Biochemist: The target is a TusA family sulfurtransferase from Thiomicrospira, possibly just one domain, and the binder is a nanobody.

Target sequence: MFEVDLRGLVCPMPLIRLKKVLVEQRDVAEFKLLLSDRGALKDVPAFCHQAGLDAEVSKDEETLIIWVKRRQNTIEQDKI

Starting nanobody: EVQLVESGGGLVQPGGSLRLSCAASGRSFSSLDYGWFRQAPGQEREFVALIFRDVGFTDYSDSAKGRFTISRDNAKNTVYLQMNSLKPEDTGVYFCAAFDYEGKQEFYWGQGTQVTVSS

Predicted starting complex, target first:
Amino acid sequence: MFEVDLRGLVCPMPLIRLKKVLVEQRDVAEFKLLLSDRGALKDVPAFCHQAGLDAEVSKDEETLIIWVKRRQNTIEQDKI
Amino acid sequence: EVQLVESGGGLVQPGGSLRLSCAASGRSFSSLDYGWFRQAPGQEREFVALIFRDVGFTDYSDSAKGRFTISRDNAKNTVYLQMNSLKPEDTGVYFCAAFDYEGKQEFYWGQGTQVTVSS
Repeated sequence: MFEVDLRGLVCPMPLIRLKKVLVEQRDVAEFKLLLSDRGALKDVPAFCHQAGLDAEVSKDEETLIIWVKRRQNTIEQDKI
Repeated sequence: EVQLVESGGGLVQPGGSLRLSCAASGRSFSSLDYGWFRQAPGQEREFVALIFRDVGFTDYSDSAKGRFTISRDNAKNTVYLQMNSLKPEDTGVYFCAAFDYEGKQEFYWGQGTQVTVSS
């Protein structure tokens, strides 16, 4: 799990930073994004859907959190 | 190491349309993401539209949604911004940007093209 602090960033920077982290941390399967921009609640899940990533929105007190996971593949779960 | 050249700006009446082009050179076009930003006099540069190399994903500012469409043509190394239903508030210099996540410089900017919407 890799935590990414995106608080204080506004559109489009949360997405740009997320993509940079995804490229830099290719061996990480799960990311915890900390956000303050409500626009990212639309942008991040929309990007994840098209990019083949899972996104789950949550909230811890007043902090917006999106969990981003690389889609499950055959590495962790035996399937043929 | 990426060079971006915008074109297609001009003077248009409110309600009109323009298509901006951004020609990219220097690096593989298909390995980068692109966006359009604009700047009115005395204002900070603001986001307009984004297109990722991952086919199909686009995003827009609230002011652009429903009126502007970003697209890319990998064969021509060109990014487009189709602007419809233009308003005087859209007046400004429009900049193409490229985003490089693996290089030493994250952002590359063009020199801009002027769009003027005259009431």

Where does it sit?

Structural biologist: Against helices and an adjoining loop, where the target offers hydrophobic residues such as P12, L15, I16 and F47 beside the positively charged K19 and K20. Numbering runs sequentially along each chain, not by an antibody scheme. All structures and outcomes here come from computation, with no experimental measurement.

Biochemist: In the nanobody's CDR2, R53 only grazes target K19. What does R53→S do?

Structural biologist: The mutant is predicted to bind better and becomes the working design. Serine makes no lasting contact, but nearby V55 now meets target F47 and A51. Removing a bulky, positive side chain near a lysine may let the loop settle closer.

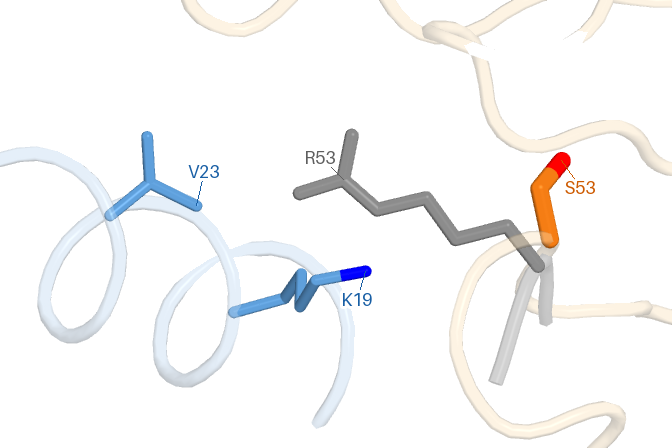
R53→S near target K19 and V23, with the old side chain gray, the new one orange and target residues blue. Here and below, any dashes link polar atoms that lie close in one sampled model; a bond that most other predictions lack is treated as absent in the text.

Biochemist: D33 in CDR1 forms a salt bridge with target K19, and F57 in CDR2 lies against target L15, A46, F47 and Q50. What about D33→E with F57→P?

Structural biologist: The modelled interface deteriorates sharply, and the nanobody cannot be placed reliably. Proline removes the aromatic ring and constrains the backbone, while glutamate lengthens the charged side chain. Either could be responsible.

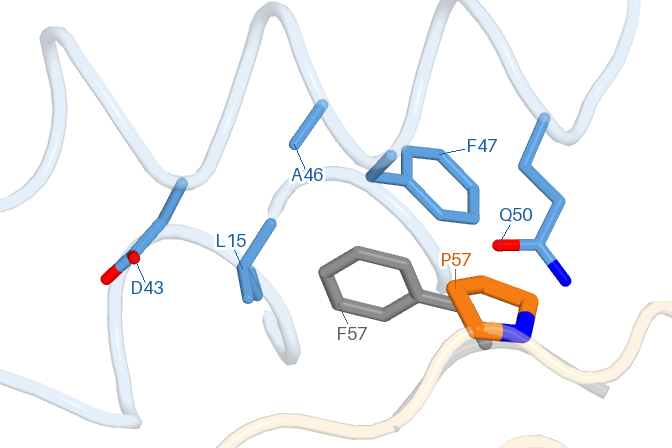
F57→P, overlaid on the earlier pose, with target L15, D43, A46, F47 and Q50.

Biochemist: D59 in CDR2 sits near target D43, another negative charge. How does D59→N fare?

Structural biologist: Predicted binding is about the same, so D59 stays. Asparagine hydrogen-bonds to D43 and touches target L15. That looks like better chemistry, and the contacts don't explain why it brings no gain.

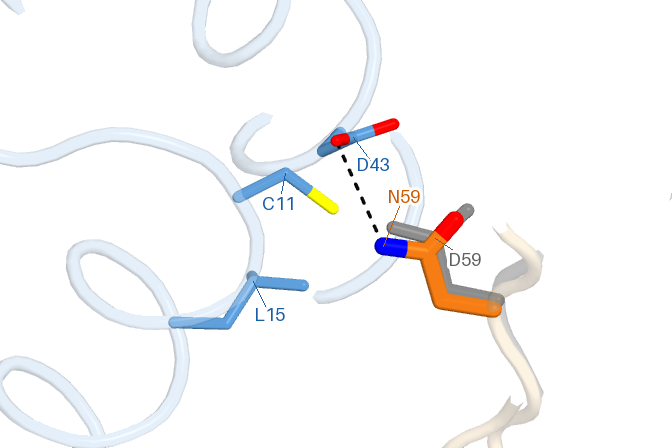
D59→N with target C11, L15 and D43.

Biochemist: And F57→Y, adding a hydroxyl to the ring that meets target L15, A46, F47 and Q50?

Structural biologist: It is computed to be roughly neutral and isn't kept. Tyrosine retains those partners, although the nanobody's F52 loses touch with target I16. The shared ring seems to do the work.

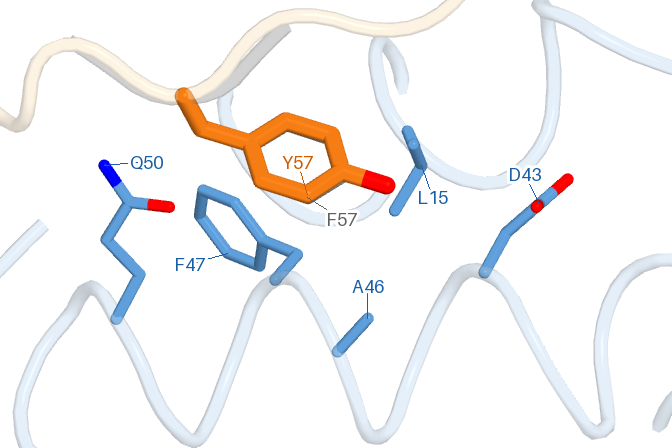
F57→Y with target L15, D43, A46, F47 and Q50.

Biochemist: D54 in CDR2, like D33, forms a salt bridge with target K19. What happens with D33→M and D54→N together?

Structural biologist: The pair is expected to hurt. M33 lies against target I16, while N54 hydrogen-bonds to K19 and the backbone of target K79 and I80, also resting on I80. Elsewhere, L50 reaches target P12, F107 reaches I16, and V55 leaves target F47. These gains probably cannot repay the lost charge pairing, though the edits can't be judged separately.

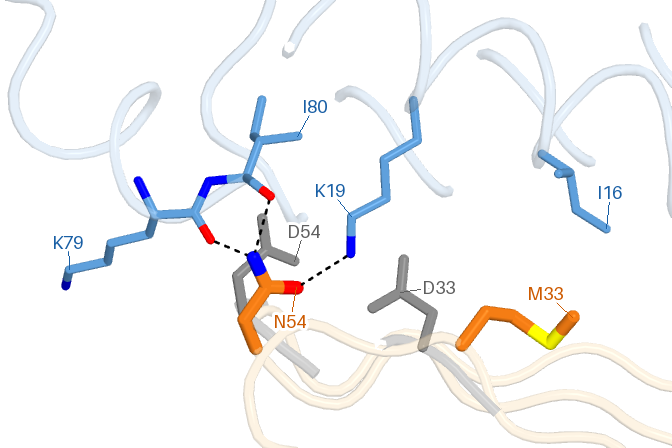
D33→M and D54→N with target I16, K19, K79 and I80.

Biochemist: D100 in CDR3 has no persistent contact with the target. What comes of D100→S?

Structural biologist: The modelled interface improves, and this becomes the working design. Serine doesn't engage the target either, but the nanobody's E106 regains the salt bridge to target K20 that it had at the start. Removing a nearby negative charge may help position that glutamate.

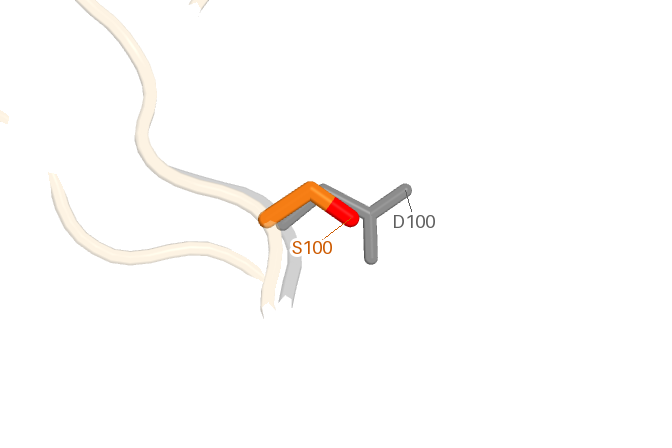
D100→S, with no target residue close enough to draw.

Biochemist: What about D33→N alone, at the salt bridge to target K19?

Structural biologist: It is predicted to bind far worse, with no trustworthy placement on the target. Asparagine is nearly the same shape as aspartate but uncharged, which suggests that the negative charge matters here.

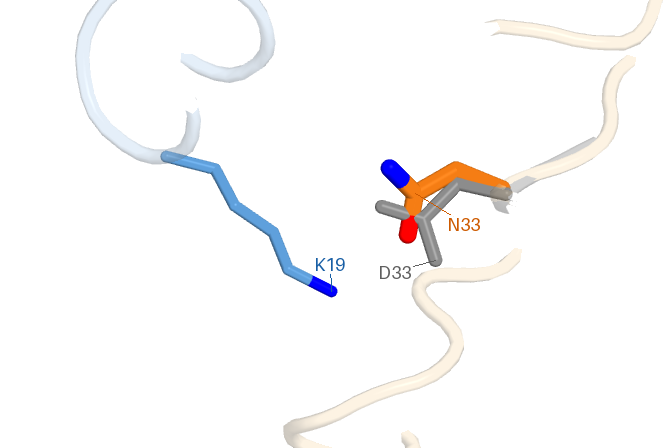
D33→N, overlaid on the earlier pose, with target K19.

Biochemist: Neither F29 in CDR1 nor K104 in CDR3 holds a contact with the target. How do F29→Q and K104→L do together?

Structural biologist: They are computed to be favorable, and both enter the working design. Neither new residue engages the target, and V55 loses its contact with target F47. The contacts don't explain the gain, and neither edit can be credited alone.

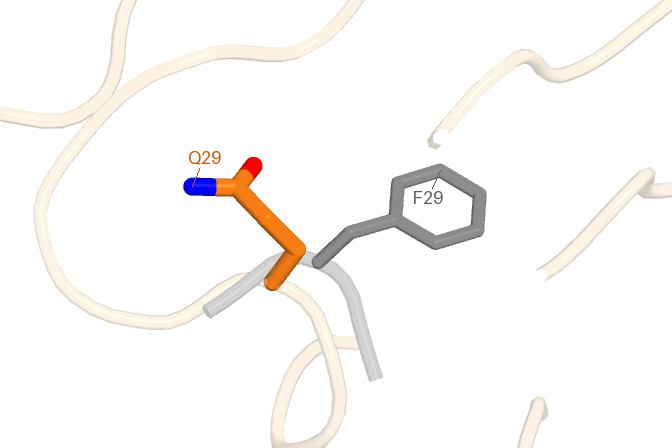
F29→Q, with no target residue within drawing range.

Biochemist: S30 in CDR1 also sits clear of the target. What does S30→G do?

Structural biologist: The modelled interface is essentially unchanged, so serine stays. Glycine makes no lasting contact either, and this side chain appears to contribute little.

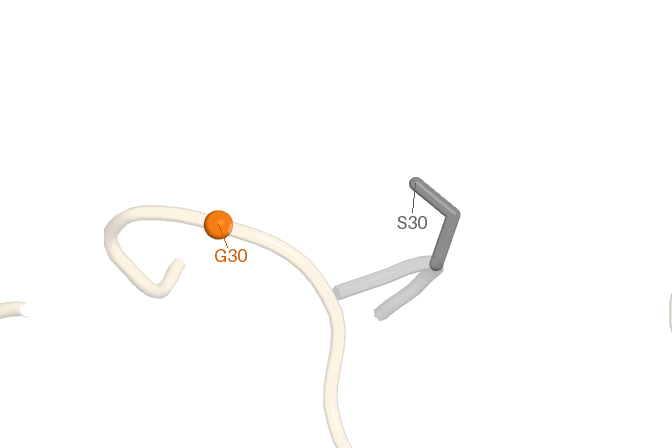
S30→G, with the old binder overlaid on the new pose and no target residue near enough to show.

Biochemist: And D33→G, removing the side chain that pairs with target K19?

Structural biologist: That is expected to hurt badly. The nanobody adopts a different pose, with G33 making no stable contact. As with asparagine, the lost salt bridge is a likely cause.

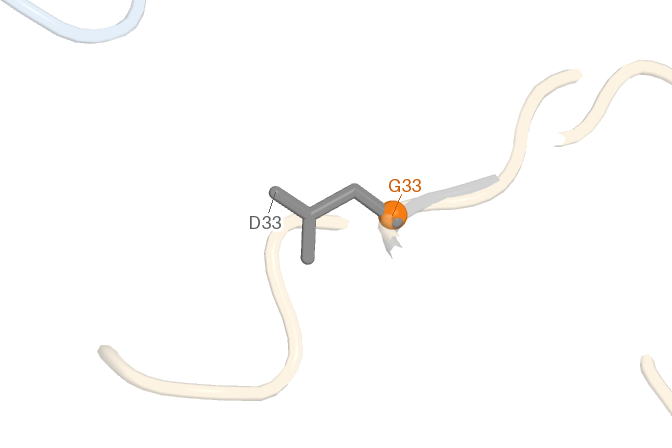
D33→G, with the old binder overlaid on the new pose and no target residue in range.

Biochemist: What does F57→V do where the ring covers target L15, A46, F47 and Q50?

Structural biologist: It is computed to be strongly unfavorable, leaving no dependable model of the complex. Valine is hydrophobic but short and branched. Since tyrosine is tolerated, this patch probably needs the reach and flat face of a ring.

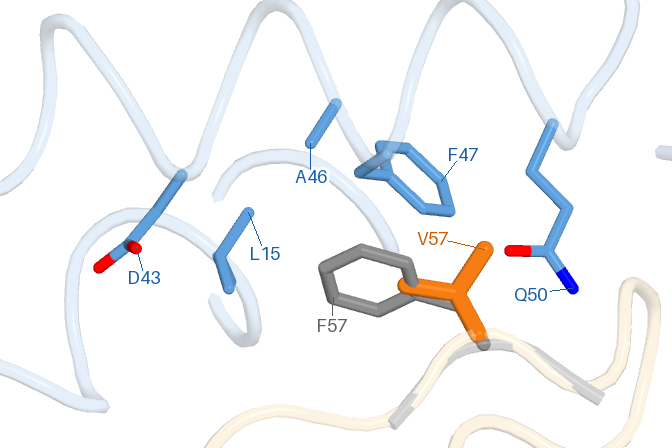
F57→V, overlaid on the earlier pose, with target L15, D43, A46, F47 and Q50.

Biochemist: F52 in CDR2 touches target L15, I16, K19 and F47, while Y101 in CDR3 lies along target K19 and K20. What about F52→W with Y101→D?

Structural biologist: This mutant is predicted to bind much worse. W52 keeps those partners except I16, and D101 only brushes K20. V55 loses target A51 and K79, and E106 loses its salt bridge to K20. Tryptophan may be too bulky, or aspartate may poorly replace a ring lying along the lysines' hydrocarbon stems.

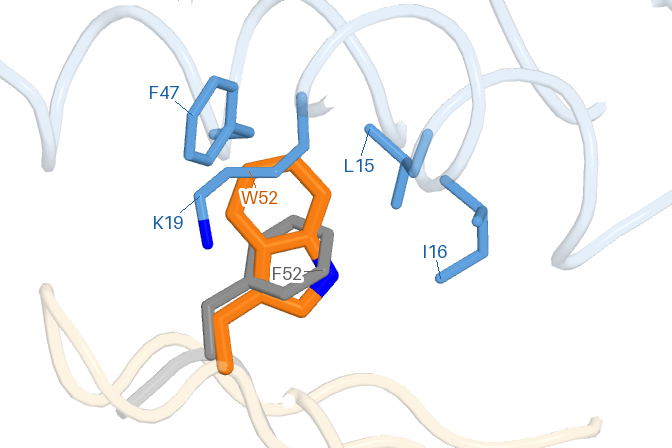
F52→W with target L15, I16, K19 and F47.

Biochemist: The working design's S53 makes no lasting contact. How does S53→W fare?

Structural biologist: The modelled interface deteriorates. Tryptophan finds no partner, and V55 loses target K79. With serine outperforming both arginine and tryptophan, a small residue seems to suit this loop.

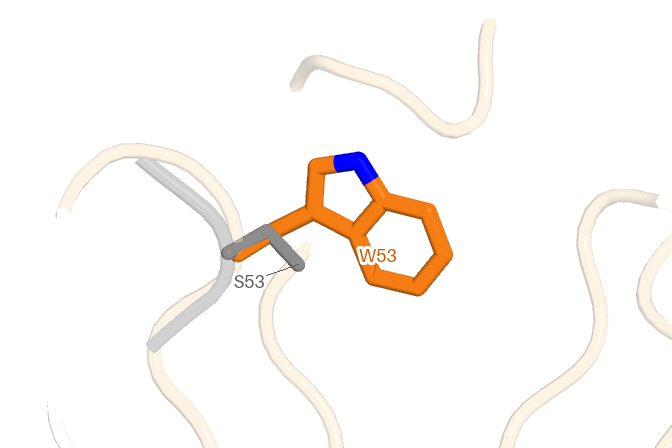
S53→W, with no target residue close enough to show.

Biochemist: Take D33→I, at the salt bridge to target K19, with F107→M in CDR3, where the ring touches target M13.

Structural biologist: The combination is computed to be unfavorable. I33 rests against target I16 and K19, while M107 has no stable partner. L50 trades target L15 for P12, and V55 loses K79. Hydrophobic contact at 33 may partly offset the missing charge, but the lost ring at 107 confounds the comparison.

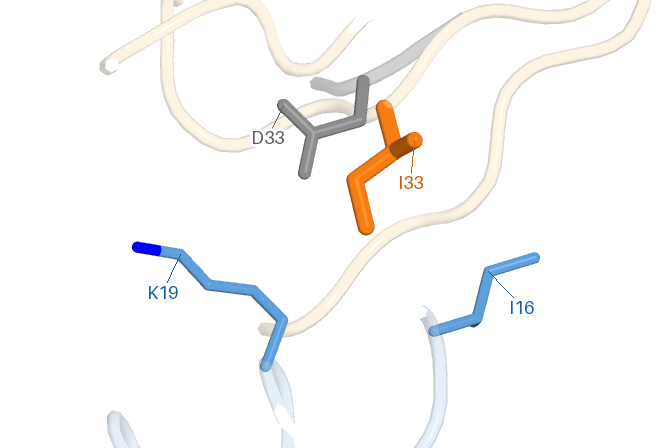
D33→I with target I16 and K19.

Biochemist: What about F52→L alone, where the ring meets target L15, I16, K19 and F47?

Structural biologist: It is expected to hurt. Leucine keeps only target F47. The nanobody's F37 and L50 pick up target P12, and V55 exchanges K79 for F47, but that apparently doesn't compensate. Phenylalanine seems to span this patch better.

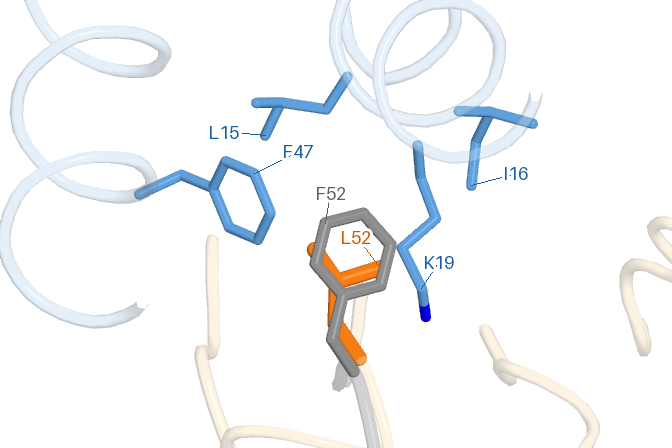
F52→L with target L15, I16, K19 and F47.

Biochemist: G56 in CDR2 makes a backbone hydrogen bond to target Q50. What does G56→L do?

Structural biologist: Predicted binding hardly changes, so glycine stays. Leucine only skims Q50. V55 loses its own backbone bond to Q50 and its contact with K79, but now leans on target Q50 and F47. F37 gains target P12, and L50 loses L15. The gains and losses seem to cancel.

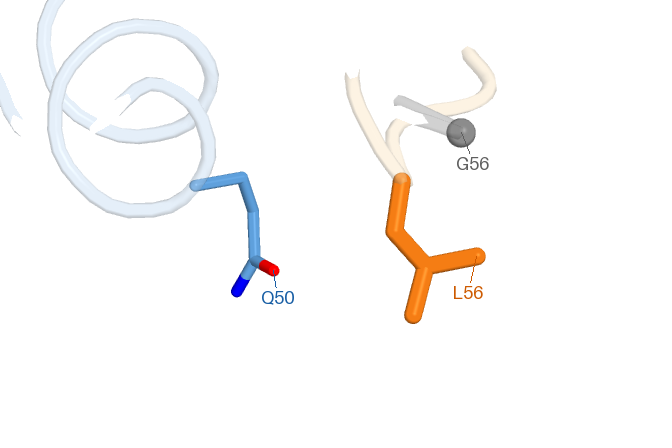
G56→L with target Q50.

Biochemist: Which design is best overall?

Structural biologist: The one carrying R53→S, D100→S, F29→Q and K104→L. It is predicted to bind far better than the start, with a confidently modelled interface, although none of the new side chains holds a contact with the target.

Final nanobody: EVQLVESGGGLVQPGGSLRLSCAASGRSQSSLDYGWFRQAPGQEREFVALIFSDVGFTDYSDSAKGRFTISRDNAKNTVYLQMNSLKPEDTGVYFCAAFSYEGLQEFYWGQGTQVTVSS

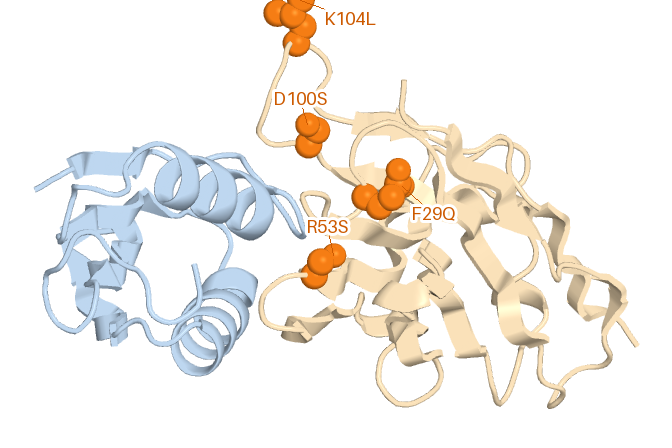
The final complex, with the target pale blue, the binder pale orange and side chains that differ from the start as orange spheres.

Biochemist: So what does this target want from a binder?

Structural biologist: The predictions favor negative charge facing its lysines: D33 above all, alongside D54 at target K19, and E106 at target K20. They favor phenylalanine at 52 and phenylalanine or tyrosine at 57, covering the patch around target L15 and F47. Y101 and F107 are worth retaining, though neither is changed alone.

The nanobody's F47, L50 and F99 add hydrophobic contact with target P12, L15 and I16 respectively, and the backbone of V55 and G56 bonds to target Q50. Away from direct contact, small, uncharged serine is favored at 53 and 100. The things to avoid are neutralizing D33, replacing the rings at 52 or 57 with smaller aliphatic side chains, and putting bulk at 53.